Interviewer: The target is a type II toxin-antitoxin system VapC family toxin from Methylococcaceae.

Target sequence: MKFVVVDASVAVKWLLPQQPEEADVDKALQLLQAVSRQDVRLLQPPHFLAELMGVVVRLAPDHAARLFTAVQHLEISVVDSAAVYQTAMRLSRELKHHLFDTLYHAAALETSDVVLITADAAYYRKAVDIGKIVLLQDYLAT

Starting minibinder: MKRKRTKFEKWMDKLFLFVAKLLIHQMLNMDPNESEIHVFRRKANHVVDILKDVDIPELREPVEELEKAKDVRERKKALRKLLKKME

This is the structural model for those sequences.
């Protein structure tokens, strides 16, 4: 069983309609298929659901209740240790980046053999040298 | 006349099919003891509810088989049929 962390930039691509020709759509669906086959499990900081559903309520309010039900089925493991928060705060200061975003990367950094998969290229460019972060477009279903 | 499904409804059907596959894989990997049988049954009910709502004609027969199943063995038989048709 392999764990990954995803941020809202990835999970939104599962919940809201995407144009089929976008390269990130194919990778997002490959990742979701890996989750459905139990090849991969989601490991998330505790604010993930709230952040994701905040986007959904704003962009697709009439579908939010059904989308919440779907997310509840995705078998998400939550990590909220002191070490995750301490690392997230350090990253937020060092990278000058919002804490809610660095919490995803911290969850991966504090867990053995886990990476953050993100579609946020701006965060990726800041954080690539720290490691344990992969752009969604570079994800390989292995 | 039946209402045409919107772009969002079609996307949600796709998402729920992935969710149904996840539940099926979880159940096929379970070997429930007496204390776990109610969890197994509850998951089966979720799969039935999802697949009836999405309502794919090719899946109707194995969905009914799953709904009518009385034990773990019968449920797993129906789940394997569902997974094969959903590939």
């Amino acid at each position: 069983m392999k764990f990954v962390v995803v941020d809202a930039s990835v999970a939104v691509k599962w919940l809201l309609p995407q144009q089929p020709e976008e390269a990130d759509v194919d990778k997002a669906l490959q990742l979701l298929q890996a989750v459905s086959r139990q090849d991969v499990r989601l490991l998330q900081p505790p604010h993930f659901l709230a952040e994701l559903m905040g986007v959904v309520v704003r962009l697709a309010p009439d579908h939010a209740a059904r989308l919440f039900t779907a997310v509840q089925h995705l078998e998400i493991s939550v990590v909220d240790s002191a070490a995750v928060y301490q690392t997230a705060m350090r990253l937020s200061r060092e990278l000058k980046h919002h804490l809610f975003d660095t919490l995803y990367h911290a969850a991966a950094l504090e867990t053995s053999d886990v990476v953050l998969i993100t579609a946020d290229a701006a965060y990726y460019r800041k954080a690539v040298d720290i490691g344990k972060i992969v752009l969604l477009q570079d994800y390989l279903a292995t | 006349m039946k209402r045409k499904r919107t772009k969002f409804e079609k996307w949600m059907d796709k998402l729920f099919l992935f969710v149904a596959k996840l539940l099926i894989h979880q159940m096929l990997n379970m070997d429930p003891n007496e204390s776990e049988i109610h969890v197994f049954r509850r998951k089966a009910n979720h799969v039935v509810d999802i697949l009836k709502d999405v309502d794919i004609p090719e899946l109707r027969e194995p969905v009914e088989e799953l709904e009518k199943a009385k034990d773990v063995r019968e449920r797993k038989k129906a789940l394997r049929k569902l997974l094969k048709k959903m590939e």

All structures and binding effects here are computed, not measured.

The first candidate changes the binder with Phe8Leu, Met12His and Asn29His. On the target, Phe8 touches Leu16, Pro17, Ala60 and His63, Met12 touches His63, Arg66 and Leu67, and Asn29 hydrogen-bonds to Gln38. How does binding change?

Designer: Predicted binding erodes. Leu8 reaches only target His63, and His29 loses the hydrogen bond. His12 bonds to the target's Leu15 backbone, but that apparently cannot offset the losses.

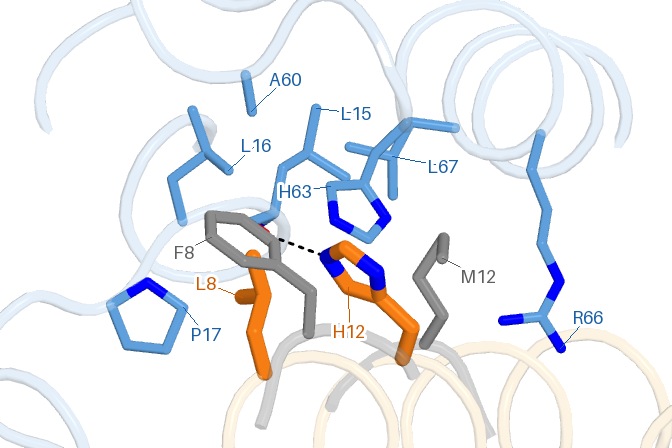
Phe8Leu and Met12His near target Leu15, Pro17 and His63, with old side chains gray, new ones orange and target residues blue. Each close-up shows one of several predicted models, with close polar atoms joined by dashes; the description keeps to bonds found in a majority of the models.

Interviewer: How does Phe8Trp with Phe16Leu and His25Tyr compare with the reference, still the starting design? Phe16 lies against target Arg66 and Ala70, and His25 against Arg37 and Gln38.

Designer: It probably underperforms by far. Trp8 and Tyr25 keep their predecessors' partners, while Leu16 only grazes target Arg66. Losing that aromatic ring is a plausible cause, though not an isolated one.

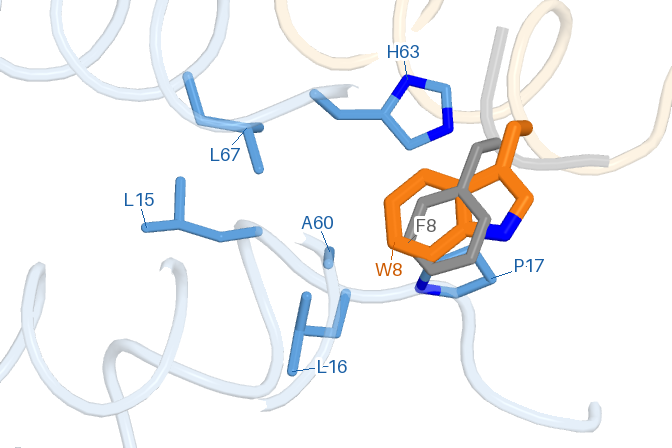
Phe8Trp beside target Leu16, Pro17, Ala60 and His63.

Interviewer: Would Asn29Ser alone, replacing a hydrogen-bond partner of target Gln38, destabilise the complex?

Designer: No, stability likely stays the same. Serine hardly reaches Gln38, so that bond seems dispensable.

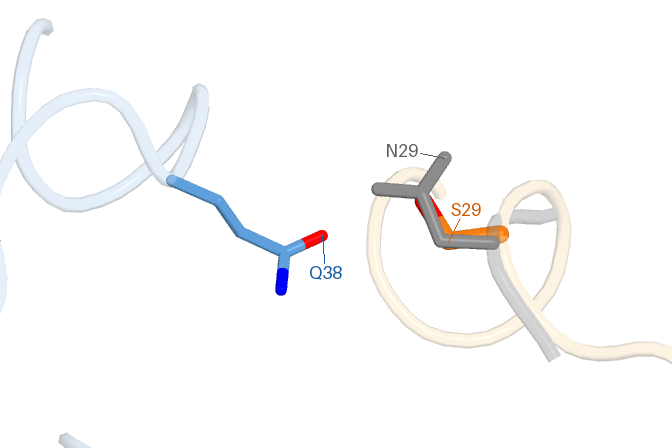
Asn29Ser near target Gln38.

Interviewer: Binder Lys21, in the first helix, only brushes target Ser36. What does Lys21Leu do?

Designer: It boosts predicted binding and becomes the reference. Leucine also just brushes Ser36, so the contacts don't explain the gain.

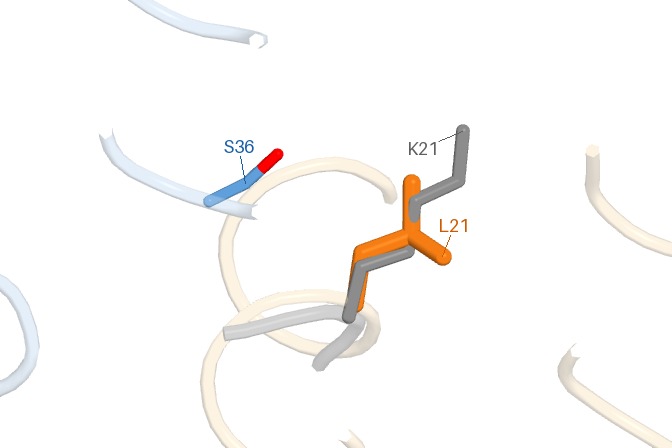
Lys21Leu near target Ser36.

Interviewer: How do His38Arg and Asn45Asp fare? Both positions are in the binder's second helix, without lasting target contact.

Designer: The candidate probably matches the reference. Neither new charge finds a steady partner.

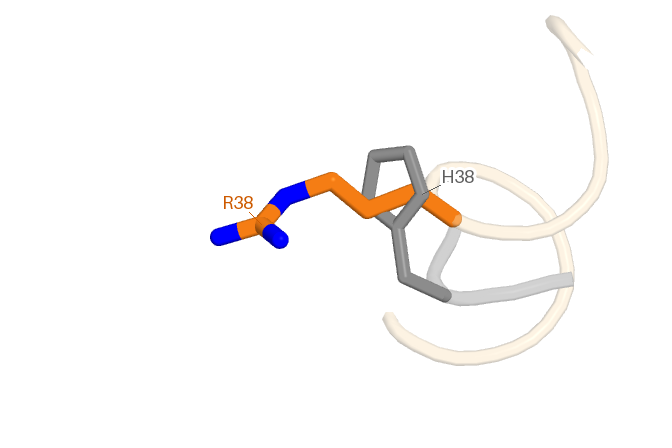
His38Arg, with no target residue close enough to draw.

Interviewer: Would Lys14Ala with Val19Ala destabilise the complex? Lys14 rests on target Leu29, and Val19 on Ala70 and His73.

Designer: Yes, likely severely, and the prediction no longer places the binder reliably. Shortening both side chains may strip away nonpolar support, but their shares can't be separated.

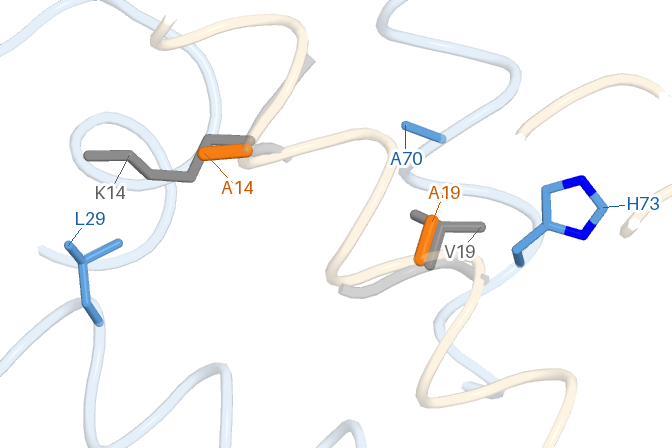
Val19Ala and Lys14Ala laid onto the earlier pose, near target Leu29, Ala70 and His73.

Interviewer: Binder His46 touches target His73 from the second helix. How does His46Tyr change binding?

Designer: It leaves predicted binding as is. The larger ring also reaches target Thr69, without evident benefit.

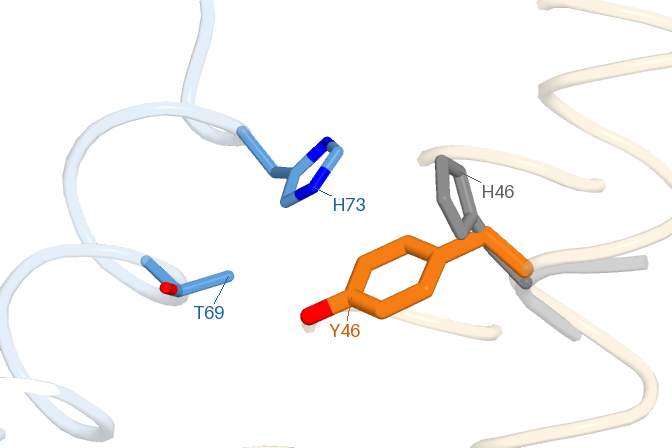
His46Tyr beside target Thr69 and His73.

Interviewer: And how does His46Tyr compare when paired with Phe16Tyr, which replaces the ring against target Arg66 and Ala70?

Designer: The pair probably outperforms the reference, and both are carried forward. Tyr16 hydrogen-bonds to target Arg66, and Tyr46 now bonds to the Ala70 backbone. Since His46Tyr alone is neutral, I infer that Tyr16 helps, by itself or through the pairing. Tyrosine keeps the ring while adding a hydroxyl for polar partners.

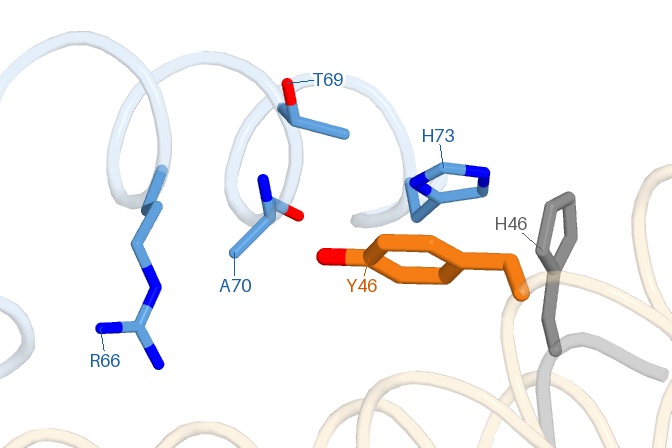
His46Tyr among target Arg66, Thr69, Ala70 and His73.

Interviewer: Would Leu15Trp, Phe18Thr and Leu22Val destabilise the complex? On the target, the binder's Leu15 meets Leu15 and Ala70, Phe18 meets Leu32, Gln33 and Ser36, and Leu22 meets Val35, Ser36, Gln38 and Leu74.

Designer: Yes, it is likely much less stable. Trp15 reaches further, to target Trp14, Leu32 and Leu67, but Thr18 keeps only Leu32, and Val22 loses Val35 and Gln38. Tryptophan may be too bulky, or the beta-branched threonine and valine may strain the helix.

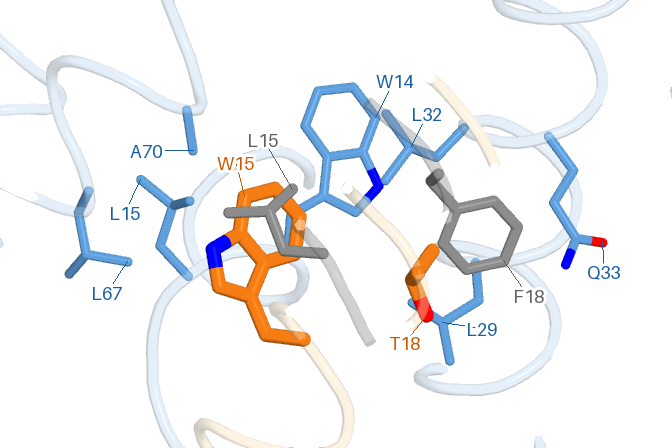
Leu15Trp and Phe18Thr near target Trp14, Leu15, Leu32 and Ala70.

Interviewer: What does Phe18Trp alone do, at that spot against target Leu32, Gln33 and Ser36?

Designer: It erodes predicted binding. Its partners are unchanged, so contacts offer no explanation; perhaps the bigger ring fits poorly.

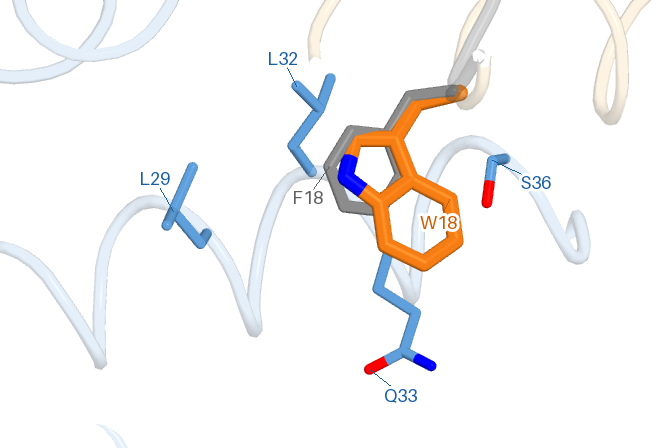
Phe18Trp beside target Leu32, Gln33 and Ser36.

Interviewer: How does Lys76Arg compare? Binder Lys76 sits in the fourth helix, with no stable target contact.

Designer: It probably matches the reference. Arginine keeps the charge and likewise finds no partner.

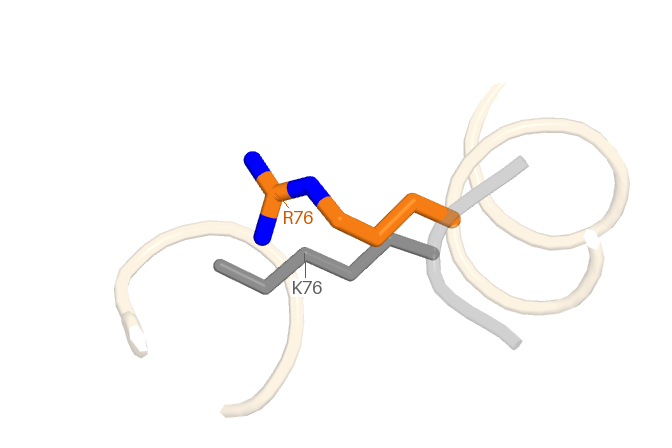
Lys76Arg, with no target residue within drawing range.

Interviewer: Would Trp11Tyr, Leu22His and Tyr46Phe destabilise the complex? Trp11 bonds to the backbone of target Lys13, Trp14 and Leu16 and touches Leu15 through Gln18, plus Val25. Leu22 sits by target Val35 and Leu74, and Tyr46 bonds to the Ala70 backbone.

Designer: Yes, likely by a wide margin. Tyr11 loses the Trp14 bond and contact with target Leu15, Gln18 and Val25, while Phe46 has no hydroxyl to bond with. His22 gains backbone hydrogen bonds, which seemingly don't compensate.

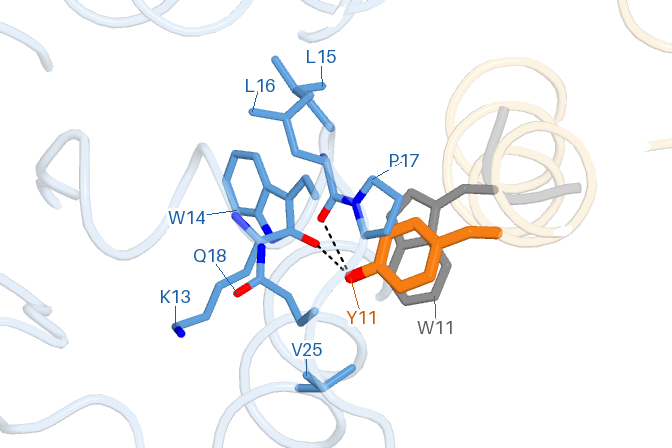
Trp11Tyr beside target Lys13 through Gln18 and Val25.

Interviewer: Starting from the same Trp11 and Leu22 contacts, how do Trp11His and Leu22Tyr change binding?

Designer: They leave predicted binding as is. His11 keeps tryptophan's backbone bonds, perhaps because it also has a ring NH. Tyr22 adds target His73 and bonds to the Leu74 backbone. A loss at one position could be masking a gain at the other.

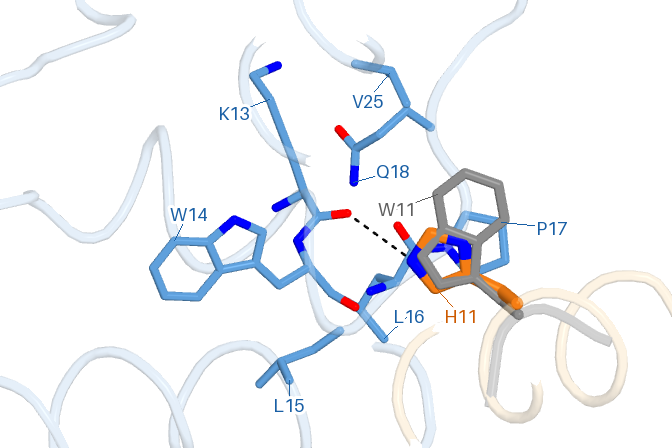
Trp11His beside target Lys13, Trp14, Leu16 and Pro17.

Interviewer: How does Leu22Tyr fare with Leu21Gln and Asp53Gln instead? Leu21 skims target Ser36, and Asp53 forms a salt bridge with target Arg66.

Designer: It probably matches the reference. Tyr22 makes the same new contacts, Gln21 stays peripheral, and Gln53 hydrogen-bonds to Arg66. The salt bridge looks replaceable, at least in this combination.

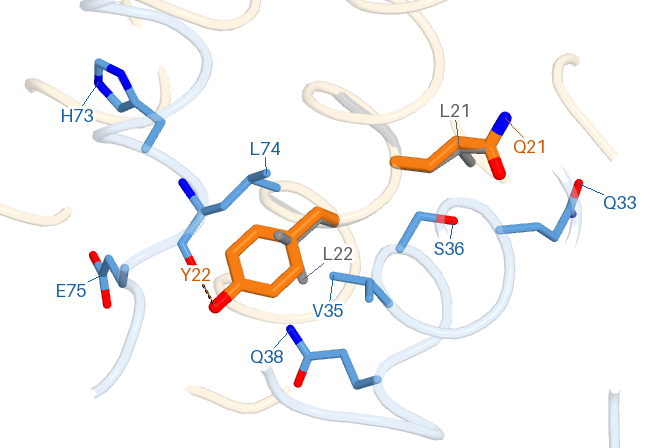
Leu22Tyr and Leu21Gln near target Ser36, Gln38, His73 and Leu74.

Interviewer: Would Phe8Glu, Leu15Phe and Phe18Lys destabilise the complex? Phe8 covers target Leu16, Pro17, Ala60 and His63, binder Leu15 touches target Leu15 and Ala70, and Phe18 touches Leu32, Gln33 and Ser36.

Designer: No, it is likely stabilised, and this becomes the reference. Phe15 adds target Trp14, Leu32, Leu67, Val71 and Leu74, a hydrophobic pocket well suited to a phenyl ring. Lys18 lies along Leu32 and Ser36 and hydrogen-bonds to Gln33, while Glu8 keeps only Pro17. Filling the pocket is an appealing explanation, but no substitution here is isolated.

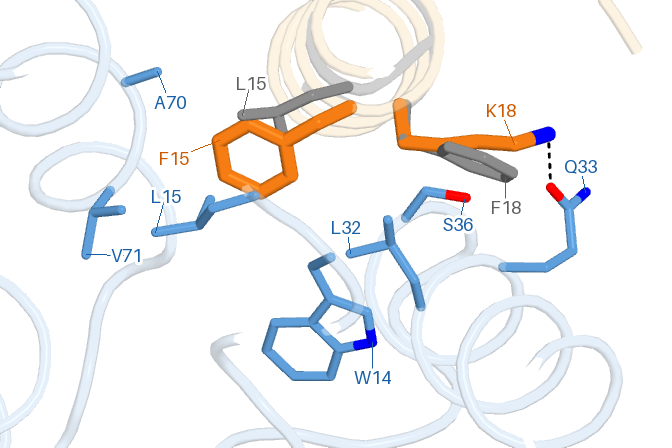
Leu15Phe and Phe18Lys near target Trp14, Leu32, Gln33 and Val71.

Interviewer: What do Lys18Asp and Leu22Ala do? Lys18 has that bond to target Gln33, and Leu22 touches Val35, Ser36, Gln38 and Leu74.

Designer: Predicted binding holds level. Asp18 keeps target Leu32 and bonds through its backbone to Ser36, while Ala22 touches only Ser36. With Phe15 present, neither long side chain seems essential.

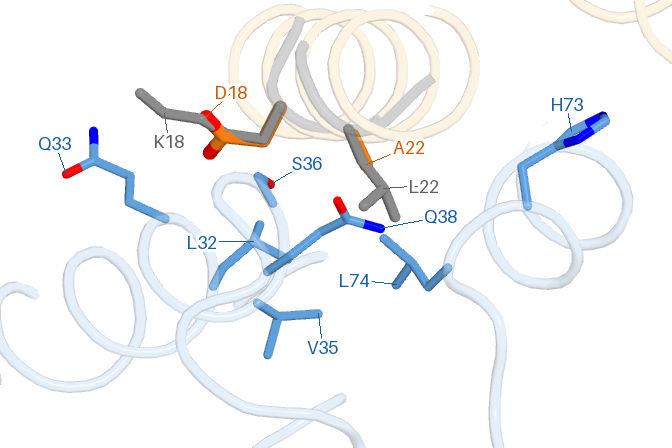
Leu22Ala and Lys18Asp near target Leu32, Gln33, Ser36 and Leu74.

Interviewer: How do Met12Ser, Leu21Arg and Leu22Met compare? Met12 lies on target His63 and Leu67, Leu21 on Ser36, and Leu22 spans Val35 to Leu74.

Designer: The candidate probably falls far below the reference. Ser12 scarcely reaches the target, and Phe15 also loses target Leu67. Arg21 makes only glancing contact, and Met22 keeps most of leucine's partners. I suspect lost packing at position 12, though restoring a positive charge at 21 may also hurt.

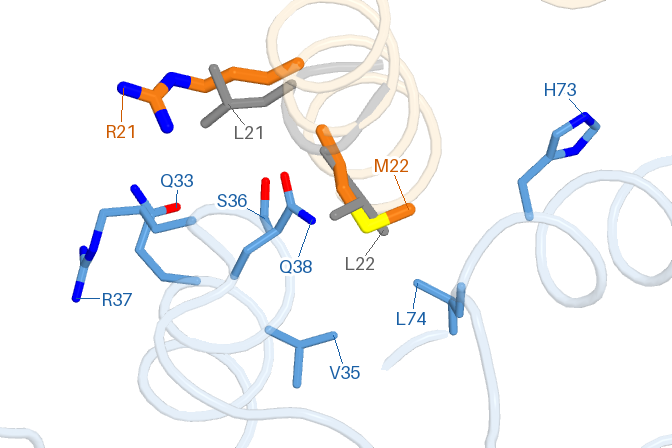
Leu22Met and Leu21Arg near target Gln33, Ser36, Gln38 and Leu74.

Interviewer: Would Phe15Arg with Lys18Met destabilise the complex? Phe15 occupies the target's hydrophobic pocket, and Lys18 bonds to target Gln33.

Designer: Yes, likely greatly, and the modelled binder shifts. Arg15 gives up most of the pocket and bonds to the target's Leu16 backbone, while Met18 moves to Leu29. Burying a charge among nonpolar residues is costly, which may drive the shift.

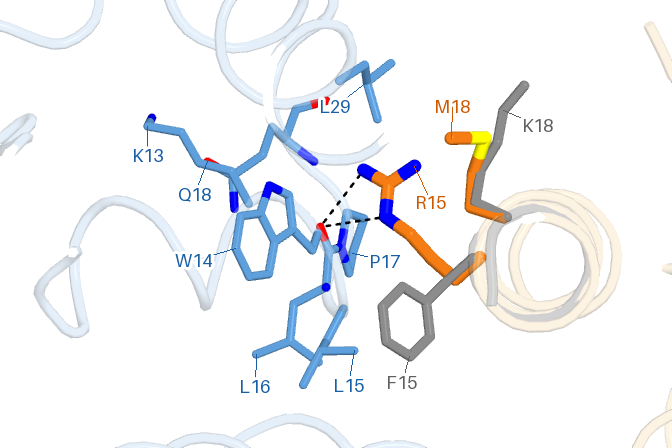
Phe15Arg and Lys18Met, with the old binder laid onto the new pose, near target Leu15, Leu16 and Leu29.

Interviewer: Binder Glu8 touches only target Pro17. How does Glu8Met change binding?

Designer: It leaves predicted binding as is. Methionine regains target Ala60 and His63, so covering that patch seems to add little here.

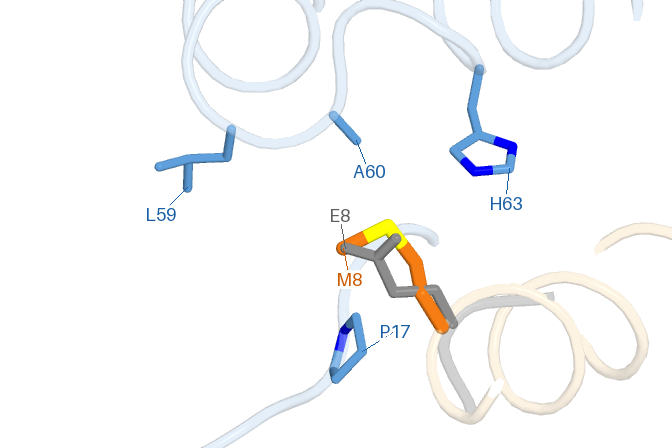
Glu8Met near target Pro17, Ala60 and His63.

Interviewer: Which design is best overall?

Designer: The one with Phe8Glu, Leu15Phe, Phe16Tyr, Phe18Lys, Lys21Leu and His46Tyr. Its interface is modelled with confidence, and it is predicted to bind far better than the starting design.

Final sequence: MKRKRTKEEKWMDKFYLKVALLLIHQMLNMDPNESEIHVFRRKANYVVDILKDVDIPELREPVEELEKAKDVRERKKALRKLLKKME

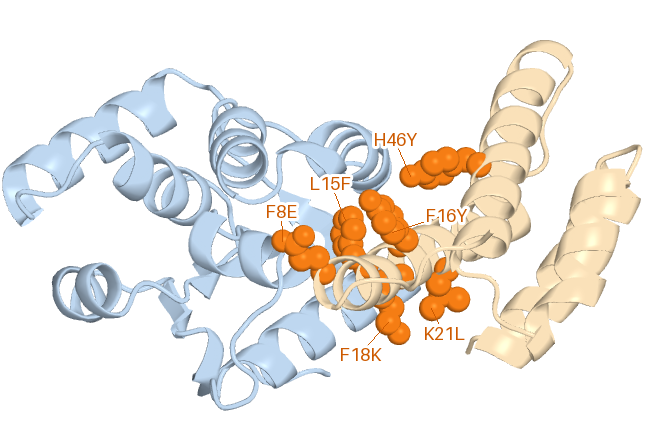
The final complex, with the target pale blue, the binder pale orange and side chains that differ from the start as orange spheres.

Interviewer: What does this target want from a binder?

Designer: The predictions favor a first helix that places Phe15 in the pocket formed by the target's Trp14, Leu15, Leu32, Leu67, Ala70, Val71 and Leu74. Around it, they favor Trp11, or possibly histidine, bonding to the target backbone near Lys13 and Leu16, a long nonpolar Met12 on Leu67, and Tyr16 against Arg66. Tyr46 supports these from the second helix, bonding to the target's Ala70 backbone. Leucine beats lysine at 21, for unclear reasons.

Binder positions 8, 18, 22 and 29 are more forgiving, and changes away from the target make little difference. The predictions disfavor tryptophan at 18. Judging from combined substitutions, they also argue against arginine or tryptophan at 15, leucine at 16, serine at 12, and trimming Lys14 and Val19 together.